Target (DUF3768 domain-containing protein, Rhizobium/Agrobacterium group): MEKVVDPKIFRIRYLNDELRTEGSCRNGRVVAAGRLAQEHEKIGAVAAAVAAFDEWSDGDDPYGEHDFGKLDVDGEAVIWKIDYFSLDELHGSDHPEDPNVTVRILTLMFAEDY
Starting antibody Fv, VH and VL: VH: QVQLQESGPGLVAPSQSLSITCTVSGFSLTALDVNWVRQPPGKGLEWLGMITLIGGFYYNSALKSRLSISKDNSKSQVFLKMNSLHTDDTARYYCARGPIWDLEYWGQGTTLTVSS VL: DIVLTQSPASLSASVGETVTITCRASGNINGQLAWYQQKQGKSPQLLVYSASKLADGVPSRFSGSGSGTQYSLKINSLQPEDFGSYYCQHEFRNLYTFGGGTKLEIK

Co-folded model of the target and the binder:
């Protein structure tokens, strides 16, 4: 039986995919954290691999928001995650479907740092 | 190895403020998502809030007007502050984390008693 | 907001029995559910994640199952160390929710 996707979740997925695949969106940005933030020469390859990511699973993506994934990049395990904040960038957003009131941040990091 | 340890005042009078420290070790100073959870005596677990590795916050909506979470990366410490304490805030307070949605690593907890 | 309702609130059983405790979600959580064991005086310990996957070091007599809004933790052949409290937990957009707990006592 096919799962029914809430219309808000479809919009959230679209915005998350835009940020992940395009590297930018309205009020969105990509950041590196941990060791990856210090190894600038690797950030481009990691971002490209994350942009190409398509291995969704119910366990890692239970709502279909496309807000998290794990993958191997050049022999190193990588995690990426999207967080939703209000425009002050200090509090979680109550409206992740609305890019006019939500700052969307995609964080890239090696799994060892998480 | 990831380790978390809570420290706090133990006993506080009603209407005053709480400050509890979670000291983290075994992980990068710049890559911490940390959750706060409390447990009143004989009762269940209640999630209070979290601070993300990039410094943003999420709070339990019922408590958010009284809660503040902050961190000091240079000391590997996360702080929980709660204002306007009631006797109902008597509980064991834990810090806990990841890997992602599951809280695999917990501190031992520190007990707060709110009493005159 | 998702509410998790555990049942029963308490349960008495003998060593060697098989018990099942349940967690019902107020909306579809698609298998993103964890189970924790808390022995008296100790911190909670993760038992099951993603509804059915055992955390490292957890004995195979524990199993999780469920989908949609209905989830269960089954403990086959209870051992003395299994008595304590059990909690289910869900996360949505960095907001965490626990069930009310099930206390498992020796009969």
């Amino acid at each position: 039986m096919e799962k029914v996707v809430d219309p808000k979740i479809f919009r959230i997925r679209y915005l998350n995919d835009e940020l992940r695949t395009e590297g930018s969106c309205r009020n969105g940005r990509v950041v590196a954290a941990g060791r990856l933030a210090q190894e600038h020469e690797k950030i481009g390859a990691v971002a490209a691999a994350v942009a190409a990511f398509d291995e969704w699973s119910d366990g890692d993506d239970p709502y279909g928001e496309h807000d998290f994934g794990k993958l191997d990049v050049d022999g190193e395990a990588v995690i990426w995650k999207i967080d939703y904040f209000s425009l002050d960038e200090l509090h979680g957003s109550d409206h992740p479907e609305d890019p006019n009131v939500t700052v969307r941040i995609l964080t890239l990091m090696f799994a060892e740092d998480y | 190895q990831v380790q978390l340890q809570e420290s706090g005042p133990g006993l506080v009078a009603p209407s005053q403020s709480l400050s509890i420290t979670c000291t983290v070790s075994g992980f990068s100073l710049t890559a911490l998502d940390v959750n706060w959870v409390r447990q009143p005596p004989g009762k269940g677990l209640e999630w209070l809030g979290m601070i993300t590795l990039i410094g943003g916050f999420y709070y339990n909506s019922a408590l958010k007007s009284r809660l503040s979470i902050s961190k000091d990366n240079s000391k590997s410490q996360v702080f929980l502050k709660m204002n306007s304490l009631h006797t109902d805030d008597t509980a064991r307070y834990y810090c806990a984390r990841g890997p992602i949605w599951d809280l695999e690593y917990w501190g031992q907890g520190t007990t707060l008693t709110v009493s005159s | 907001d998702i509410v998790l309702t555990q049942s029963p609130a308490s349960l008495s059983a003998s060593v060697g029995e098989t018990v099942t405790i349940t967690c019902r979600a107020s909306g579809n959580i698609n298998g993103q559910l964890a189970w924790y064991q808390q022995k008296q005086g100790k911190s909670p310990q993760l038992l099951v994640y993603s509804a059915s996957k055992l955390a490292d070091g957890v004995p195979s007599r524990f199993s999780g199952s469920g989908s949609g809004t209905q989830y269960s933790l089954k403990i086959n052949s209870l051992q003395p160390e299994d008595f304590g409290s059990y909690y289910c937990q869900h996360e949505f957009r960095n907001l965490y929710t626990f069930g009310g707990g099930t206390k498992l006592e020796i009969k």

Residues were numbered sequentially along each chain shown, so antibody positions do not follow a standard scheme. Structures and binding effects alike were computed; nothing here was measured.

In the starting model, VH covered target strand residues Phe85, Ile105 and Met109, the loop at Leu90 to Gly92, and the C-terminal Tyr114. The tip of CDR-H3 reached Gly59, Asp60 and Phe68. VL lay over Pro62, Tyr63 and Glu65, with CDR-L3 also reaching Lys81 and Asp83. The site thus combined greasy and aromatic surface with charged residues of both signs. Each variant below was built on the template, meaning the best-ranked design at that point.

## VH Ile100 to Val

This CDR-H3 mutation shortened one aliphatic side chain, and the variant ranked lower than the template in predicted binding. Ile100 had packed on target Phe68 and Tyr114. No reliable placement was obtained for Val100. The smaller side chain probably filled the space between those aromatic residues less well. The template was kept.

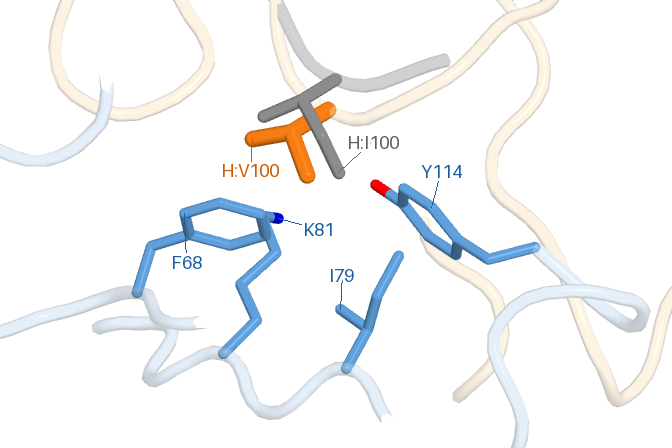
VH Ile100 to Val, with the old side chain in gray, the new one in orange and target residues Phe68, Ile79, Lys81 and Tyr114 in blue. Each close-up shows one of several predicted models, with close polar atoms joined by dashes; some don't hold up in repeat predictions, and the text doesn't count them.

## VH Ile54 to Arg, VH Gly56 to Ser, VL Ser50 to Gly

Two CDR-H2 mutations were combined with one in CDR-L2. Predicted affinity was far lower, and the template stayed in place. Ile54 had packed on target Phe85 and Ile105, whereas Gly56 and VL Ser50 had made only marginal contact. None of the new residues was positioned reliably. A charged Arg probably suited the greasy Phe85 and Ile105 poorly, but the three effects could not be separated.

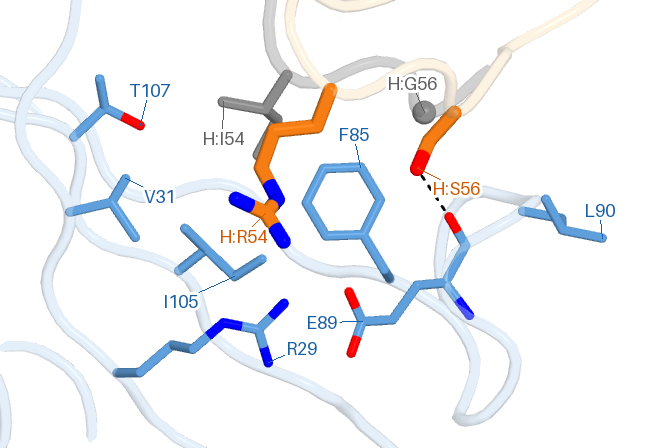
VH Ile54 to Arg and Gly56 to Ser, with target residues Arg29, Val31, Phe85, Glu89, Leu90, Ile105 and Thr107.

## VH Phe57 to Asp

At this CDR-H2 position an aromatic side chain was replaced by an acid, and computed binding went down sharply. Phe57 had packed on target Leu90, while its backbone hydrogen-bonded to the backbones of Leu90 and Gly92. The model gave no dependable position for Asp57. A likely reason is that a negative charge was a poor partner for greasy Leu90. The template was retained.

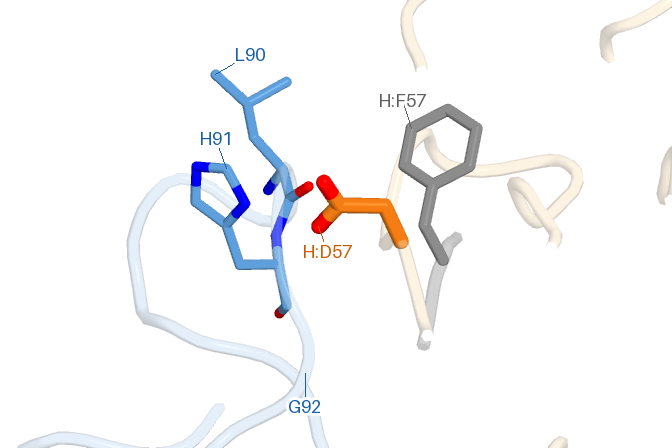
VH Phe57 to Asp, with target residues Leu90, His91 and Gly92.

## VH Arg97 to Gly

This mutation removed a long, charged side chain near the start of CDR-H3. The variant ranked far lower in predicted binding, so the template did not change. Arg97 had only grazed target Tyr114, and Gly97 was not placed with any certainty. Such slight contact does not account for so large a predicted loss, and the cause remained open.

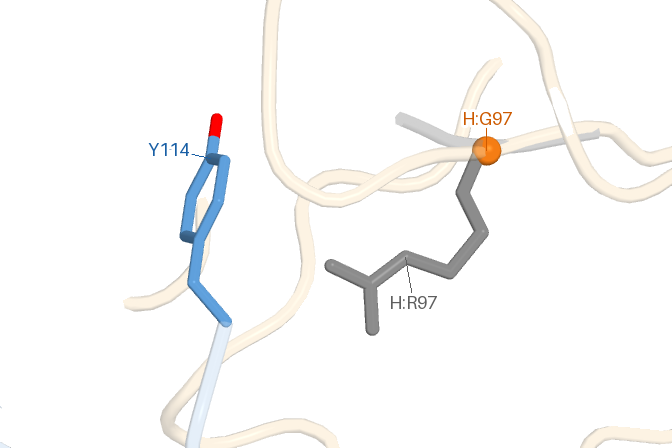
VH Arg97 to Gly, with the variant laid onto the earlier design's pose and target residue Tyr114 drawn.

## VH Tyr58 to Asn

Here a large aromatic residue of CDR-H2 became a small polar one. A much lower predicted affinity followed, and the template was carried forward unaltered. The Tyr58 side chain had hydrogen-bonded to the backbone of target Tyr84 and packed on Phe85 and Gly92. Asn58 could not be located reliably. Asn is polar but lacks the aromatic ring, which probably cost packing against Phe85.

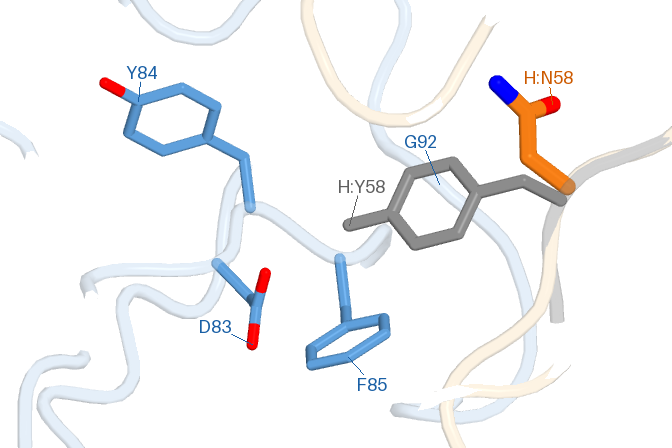
VH Tyr58 to Asn, with the variant laid onto the earlier design's pose and target residues Asp83, Tyr84, Phe85 and Gly92 drawn.

## VH Phe27 to Ile

This mutation exchanged an aromatic residue for an aliphatic one in CDR-H1. Computed binding was essentially unchanged, and the template was kept. Phe27 had made no lasting contact with the target; Ile27 packed on Asp113. Elsewhere, VL Asn30 gained packing on Tyr63, while VL Asn94 lost its hydrogen bond to Lys81. These small gains and losses may have offset one another.

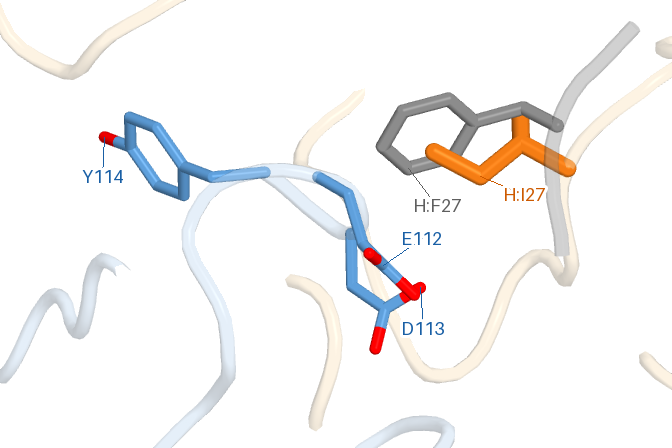
VH Phe27 to Ile, with target residues Glu112, Asp113 and Tyr114.

## VH Tyr59 to Ser, VL Gln32 to Phe

One mutation shrank a CDR-H2 side chain and the other put an aromatic ring into CDR-L1. Together they ranked far lower in predicted binding, leaving the template as it was. Tyr59 had lightly touched target His91, and VL Gln32 had packed on Pro62. Neither replacement was modelled with confidence, so the contacts neither explained the loss nor divided it between the two.

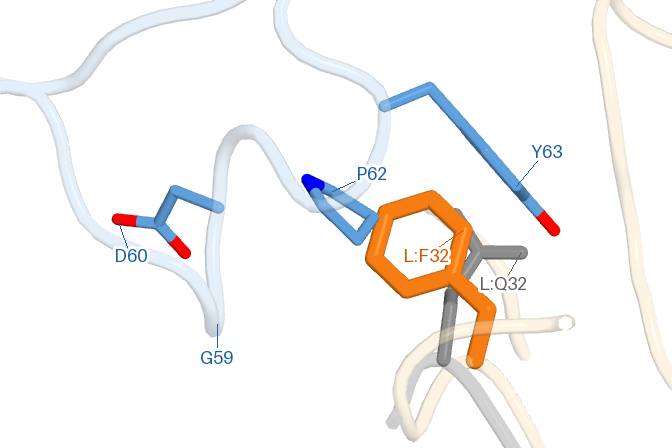
VL Gln32 to Phe, with target residues Gly59, Asp60, Pro62 and Tyr63.

## VH Trp101 to Arg

In CDR-H3 a bulky aromatic residue gave way to a positively charged one. Predicted affinity was higher, and the variant became the new template. Trp101 had packed on target Gly59, Asp60 and Phe68. The Arg101 side chain instead hydrogen-bonded to the backbone of Asp60 and formed a salt bridge with Asp67, while neighboring Ile100 gained packing on Lys81. The gain probably came from placing positive charge beside an acidic part of the target.

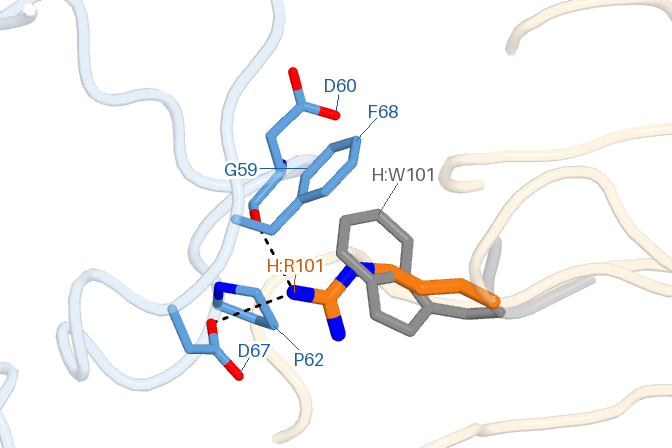
VH Trp101 to Arg, with target residues Gly59, Asp60, Pro62, Asp67 and Phe68.

## VH Pro99 to Lys

This mutation placed a flexible, charged side chain in CDR-H3, next to Ile100. The variant ranked lower than the new template in predicted binding and was not carried forward. Both Pro99 and Lys99 only brushed target Tyr114. Arg101 gained packing on Pro62, but VH Asp33 lost its hydrogen bond to Tyr114. That lost bond may have contributed to the decline.

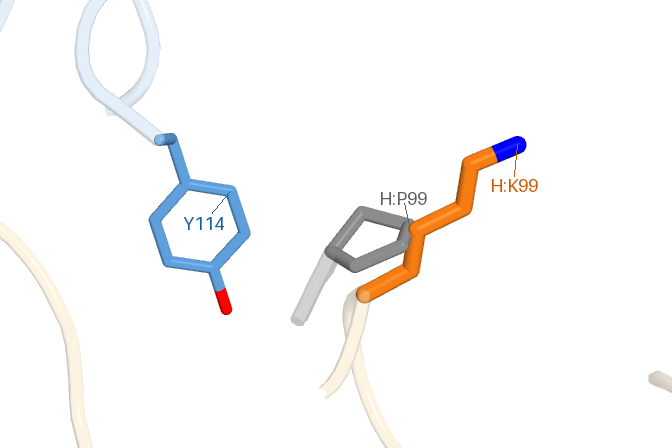
VH Pro99 to Lys, with target residue Tyr114.

## VH Arg101 to Leu, VL Asn94 to Tyr

The charged residue in CDR-H3 became aliphatic, and a small polar residue in CDR-L3 became aromatic. Computed binding fell by a wide margin, and the template stood. Arg101 had engaged target Asp60 and Asp67, and VL Asn94 had hydrogen-bonded to Asp83. Neither new side chain had a trustworthy position. Leu cannot form a salt bridge with Asp67, a probable part of the loss, though the share due to Tyr94 was unknown.

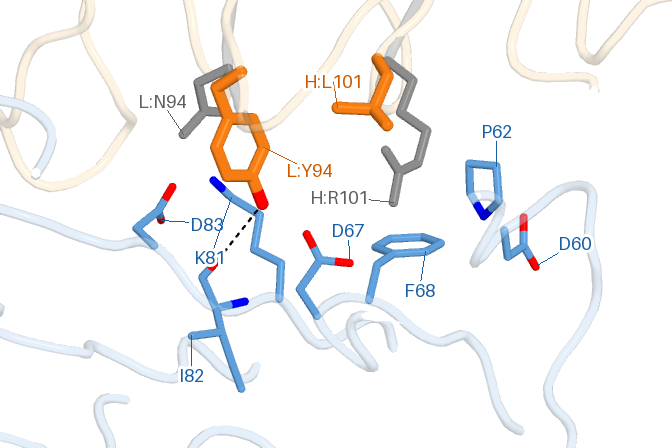
VH Arg101 to Leu and VL Asn94 to Tyr, with target residues Asp60, Pro62, Asp67, Phe68, Lys81, Ile82 and Asp83.

## VH Ile100 to Arg

Ile100 was mutated again, this time to a long, charged residue. The outcome was a lower predicted affinity, and the template remained. Ile100 had packed on target Phe68, Ile79, Lys81 and Tyr114; Arg100 kept only Phe68 and Tyr114. VH Asp33 also lost its hydrogen bond to Tyr114, despite new contacts from VH Arg101 and from VL Ile29 and Asn30. A positive charge near Lys81 was probably unfavorable.

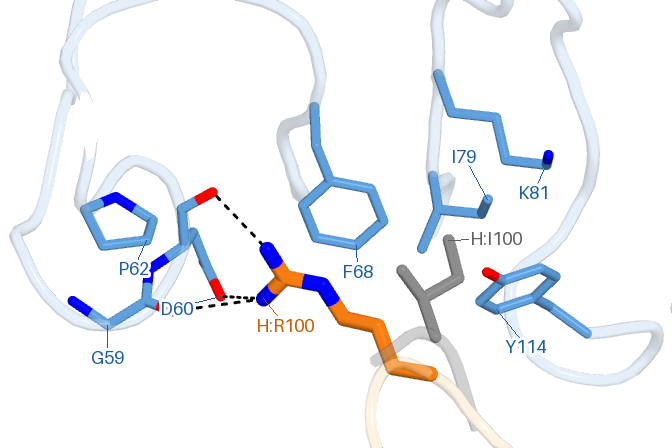
VH Ile100 to Arg, with target residues Gly59, Asp60, Pro62, Phe68, Ile79, Lys81 and Tyr114.

## VH Thr30 to Gly, VH Gly55 to Leu, VL Phe92 to Tyr

The mutations fell in CDR-H1, CDR-H2 and CDR-L3. As a set they ranked lower in predicted binding, and the template was kept. VL Tyr92 still packed on target Tyr63 and added a hydrogen bond to Glu65. Thr30 and Gly55 had been peripheral, and Leu55 remained so. Across VH, however, the Asp33 salt bridge with Lys81, Thr52 packing on Phe85 and a backbone bond from Phe57 to Gly92 all disappeared. Those losses may have outweighed the gain in VL, but no single mutation could be blamed.

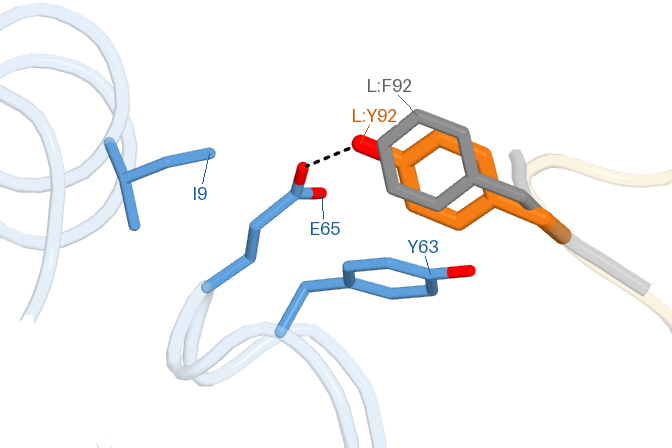
VL Phe92 to Tyr, with target residues Ile9, Tyr63 and Glu65.

## VH Phe57 to Ala, VL Phe92 to Arg

Two aromatic residues were replaced, one in CDR-H2 by a small side chain and one in CDR-L3 by a charged one. The pair ranked far higher in predicted binding and became the template. Ala57 gave up side-chain packing on target Leu90 and His91 but kept both backbone hydrogen bonds, to Leu90 and Gly92. VL Arg92 still packed on Tyr63 and added a salt bridge with Glu65. The opposite charges offered a plausible reason, although the two contributions were not separated.

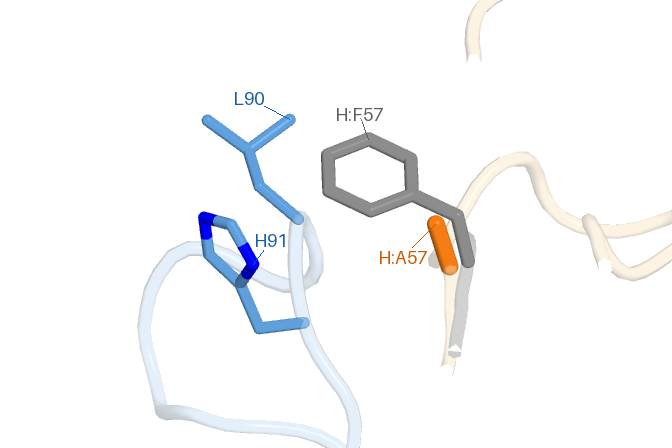
VH Phe57 to Ala, with target residues Leu90 and His91.

## VH Thr52 to Ile, VH Gly56 to Tyr

Both mutations enlarged side chains in CDR-H2. Predicted affinity dropped steeply, so the template was left alone. Ile52 packed on target Asp83 and Phe85, and Tyr56 gained hydrogen bonds to Arg29 and Glu89 along with new packing. Yet the Asp33 salt bridge with Lys81, Ile54 packing on Phe85 and the Ala57 backbone bond to Leu90 were lost. The added bulk may have disturbed these established contacts; which mutation mattered more was unclear.

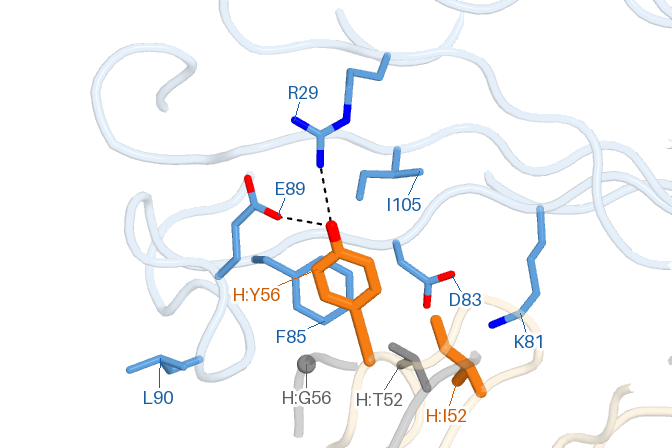
VH Thr52 to Ile and Gly56 to Tyr, with target residues Arg29, Lys81, Asp83, Phe85, Glu89, Leu90 and Ile105.

## VH Thr52 to Gly

This mutation stripped the side chain from CDR-H2 position 52. Computed binding went down, and the template was unchanged. Thr52 had packed on target Phe85, a contact Gly52 did not replace. VH Asp33 gained packing on Tyr114 but lost its salt bridge with Lys81. With no side chain, Gly52 had little to offer Phe85, which probably explains part of the drop.

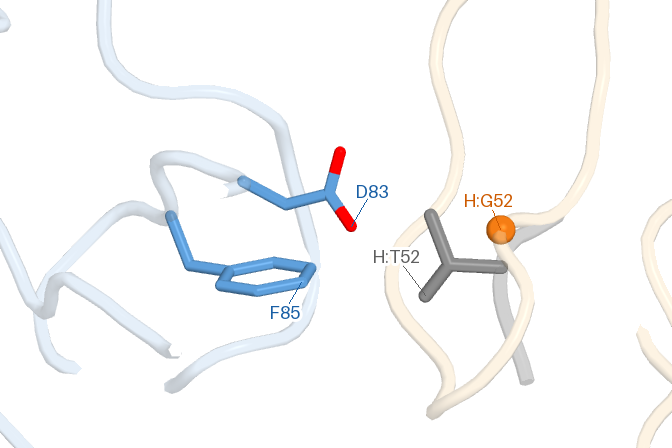
VH Thr52 to Gly, with target residues Asp83 and Phe85.

## VH Ala31 to Leu, VH Pro99 to Lys, VL Asn30 to Tyr

Larger side chains entered CDR-H1, CDR-H3 and CDR-L1 together. The variant ranked level with the template in predicted binding, and the template was retained. Leu31 packed on target Ala33, Gly34 and Asp113, and VL Tyr30 packed on Lys3, Pro62 and Tyr63. In exchange, the Asn30 side chain's hydrogen bond to the backbone of Pro62 was lost, as was Ile100 packing on Lys81. Lys99 again made only faint contact with Tyr114. Gains and losses may have balanced, but the individual effects were hidden.

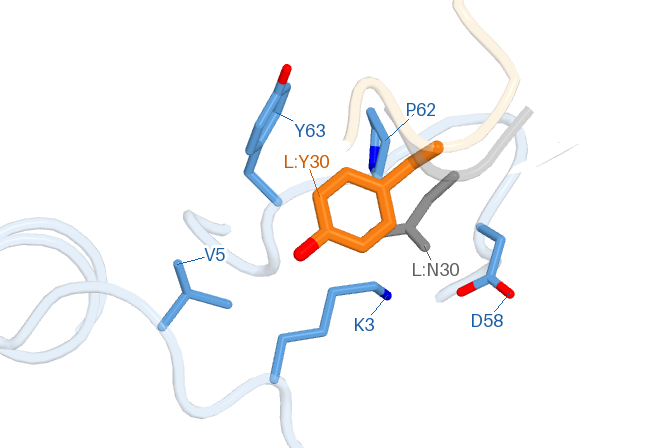
VL Asn30 to Tyr, with target residues Lys3, Val5, Asp58, Pro62 and Tyr63.

## VH Leu32 to Gly, VH Ile54 to Leu, VL Arg92 to Val

These mutations removed a CDR-H1 side chain, exchanged one aliphatic residue for another in CDR-H2, and replaced a charged CDR-L3 residue with a greasy one. Predicted affinity was higher, and the variant became the template. Gly32 lost packing on target Tyr114, while Leu54 kept Phe85 and Ile105. VL Val92 still packed on Tyr63 but gave up the salt bridge with Glu65. Neighboring VL Arg93 gained packing on Ile12 and Glu65, though it also came near the like-charged Lys8. The contacts did not show which mutation produced the gain.

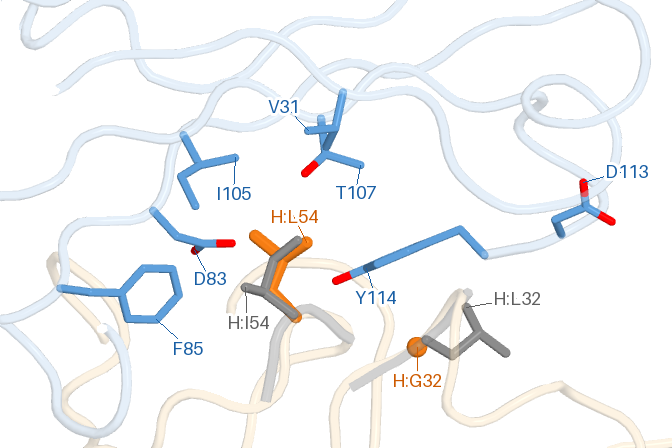
VH Ile54 to Leu and Leu32 to Gly, with target residues Val31, Asp83, Phe85, Ile105, Thr107, Asp113 and Tyr114.

## Final design and what this target wants

The last template was the best design overall, ranked far above the start in predicted binding. It carried VH Leu32 to Gly, Ile54 to Leu, Phe57 to Ala and Trp101 to Arg, with VL Phe92 to Val.

Final antibody Fv, VH and VL: VH: QVQLQESGPGLVAPSQSLSITCTVSGFSLTAGDVNWVRQPPGKGLEWLGMITLLGGAYYNSALKSRLSISKDNSKSQVFLKMNSLHTDDTARYYCARGPIRDLEYWGQGTTLTVSS VL: DIVLTQSPASLSASVGETVTITCRASGNINGQLAWYQQKQGKSPQLLVYSASKLADGVPSRFSGSGSGTQYSLKINSLQPEDFGSYYCQHEVRNLYTFGGGTKLEIK

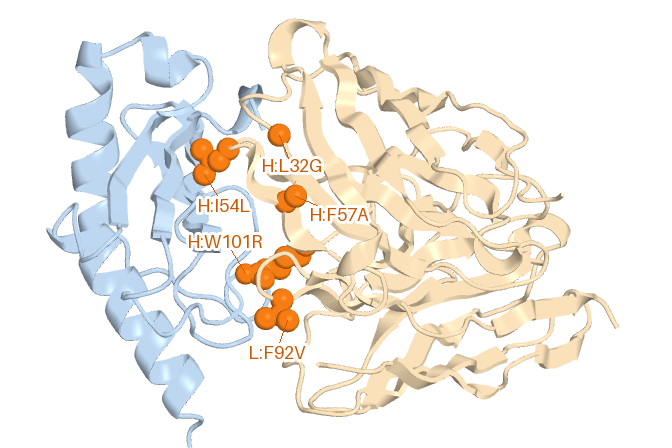
The whole final complex, with the target in pale blue, the binder in pale orange and side chains that differ from the start as orange spheres.

The predictions favor a CDR-H2 that meets Phe85 and Ile105 with modest, greasy side chains. Leu or Ile at VH 54 fits that pattern, and Thr52 is better kept than cut to Gly. Tyr58 appears important for its ring and its hydrogen bond to the Tyr84 backbone. At VH 57, Ala preserved the backbone bonds to Leu90 and Gly92, whereas Asp is best avoided. Gly56 is safest left alone, since both variants that changed it fell sharply, though always alongside other mutations.

In CDR-H3, the predictions favor Ile at position 100, where both a shorter and a charged side chain ranked lower, and Arg at 101, facing Asp60 and Asp67. Arg97 should stay, even though its contacts do not explain why. Pro99 to Lys offered no predicted benefit.

On VL, position 92 appears adaptable: Arg and Val each appeared in improved variants, always with other mutations, and both packed on Tyr63. Arg93 supplies a salt bridge to Glu65 in the final model. His90 and Asn94 contact Tyr63 and Asp83, but His90 was never varied and Asn94 only in combination.

Overall, the predictions favor greasy contacts at the strands, positive charge beside the acidic loop, and caution with added bulk in CDR-H2.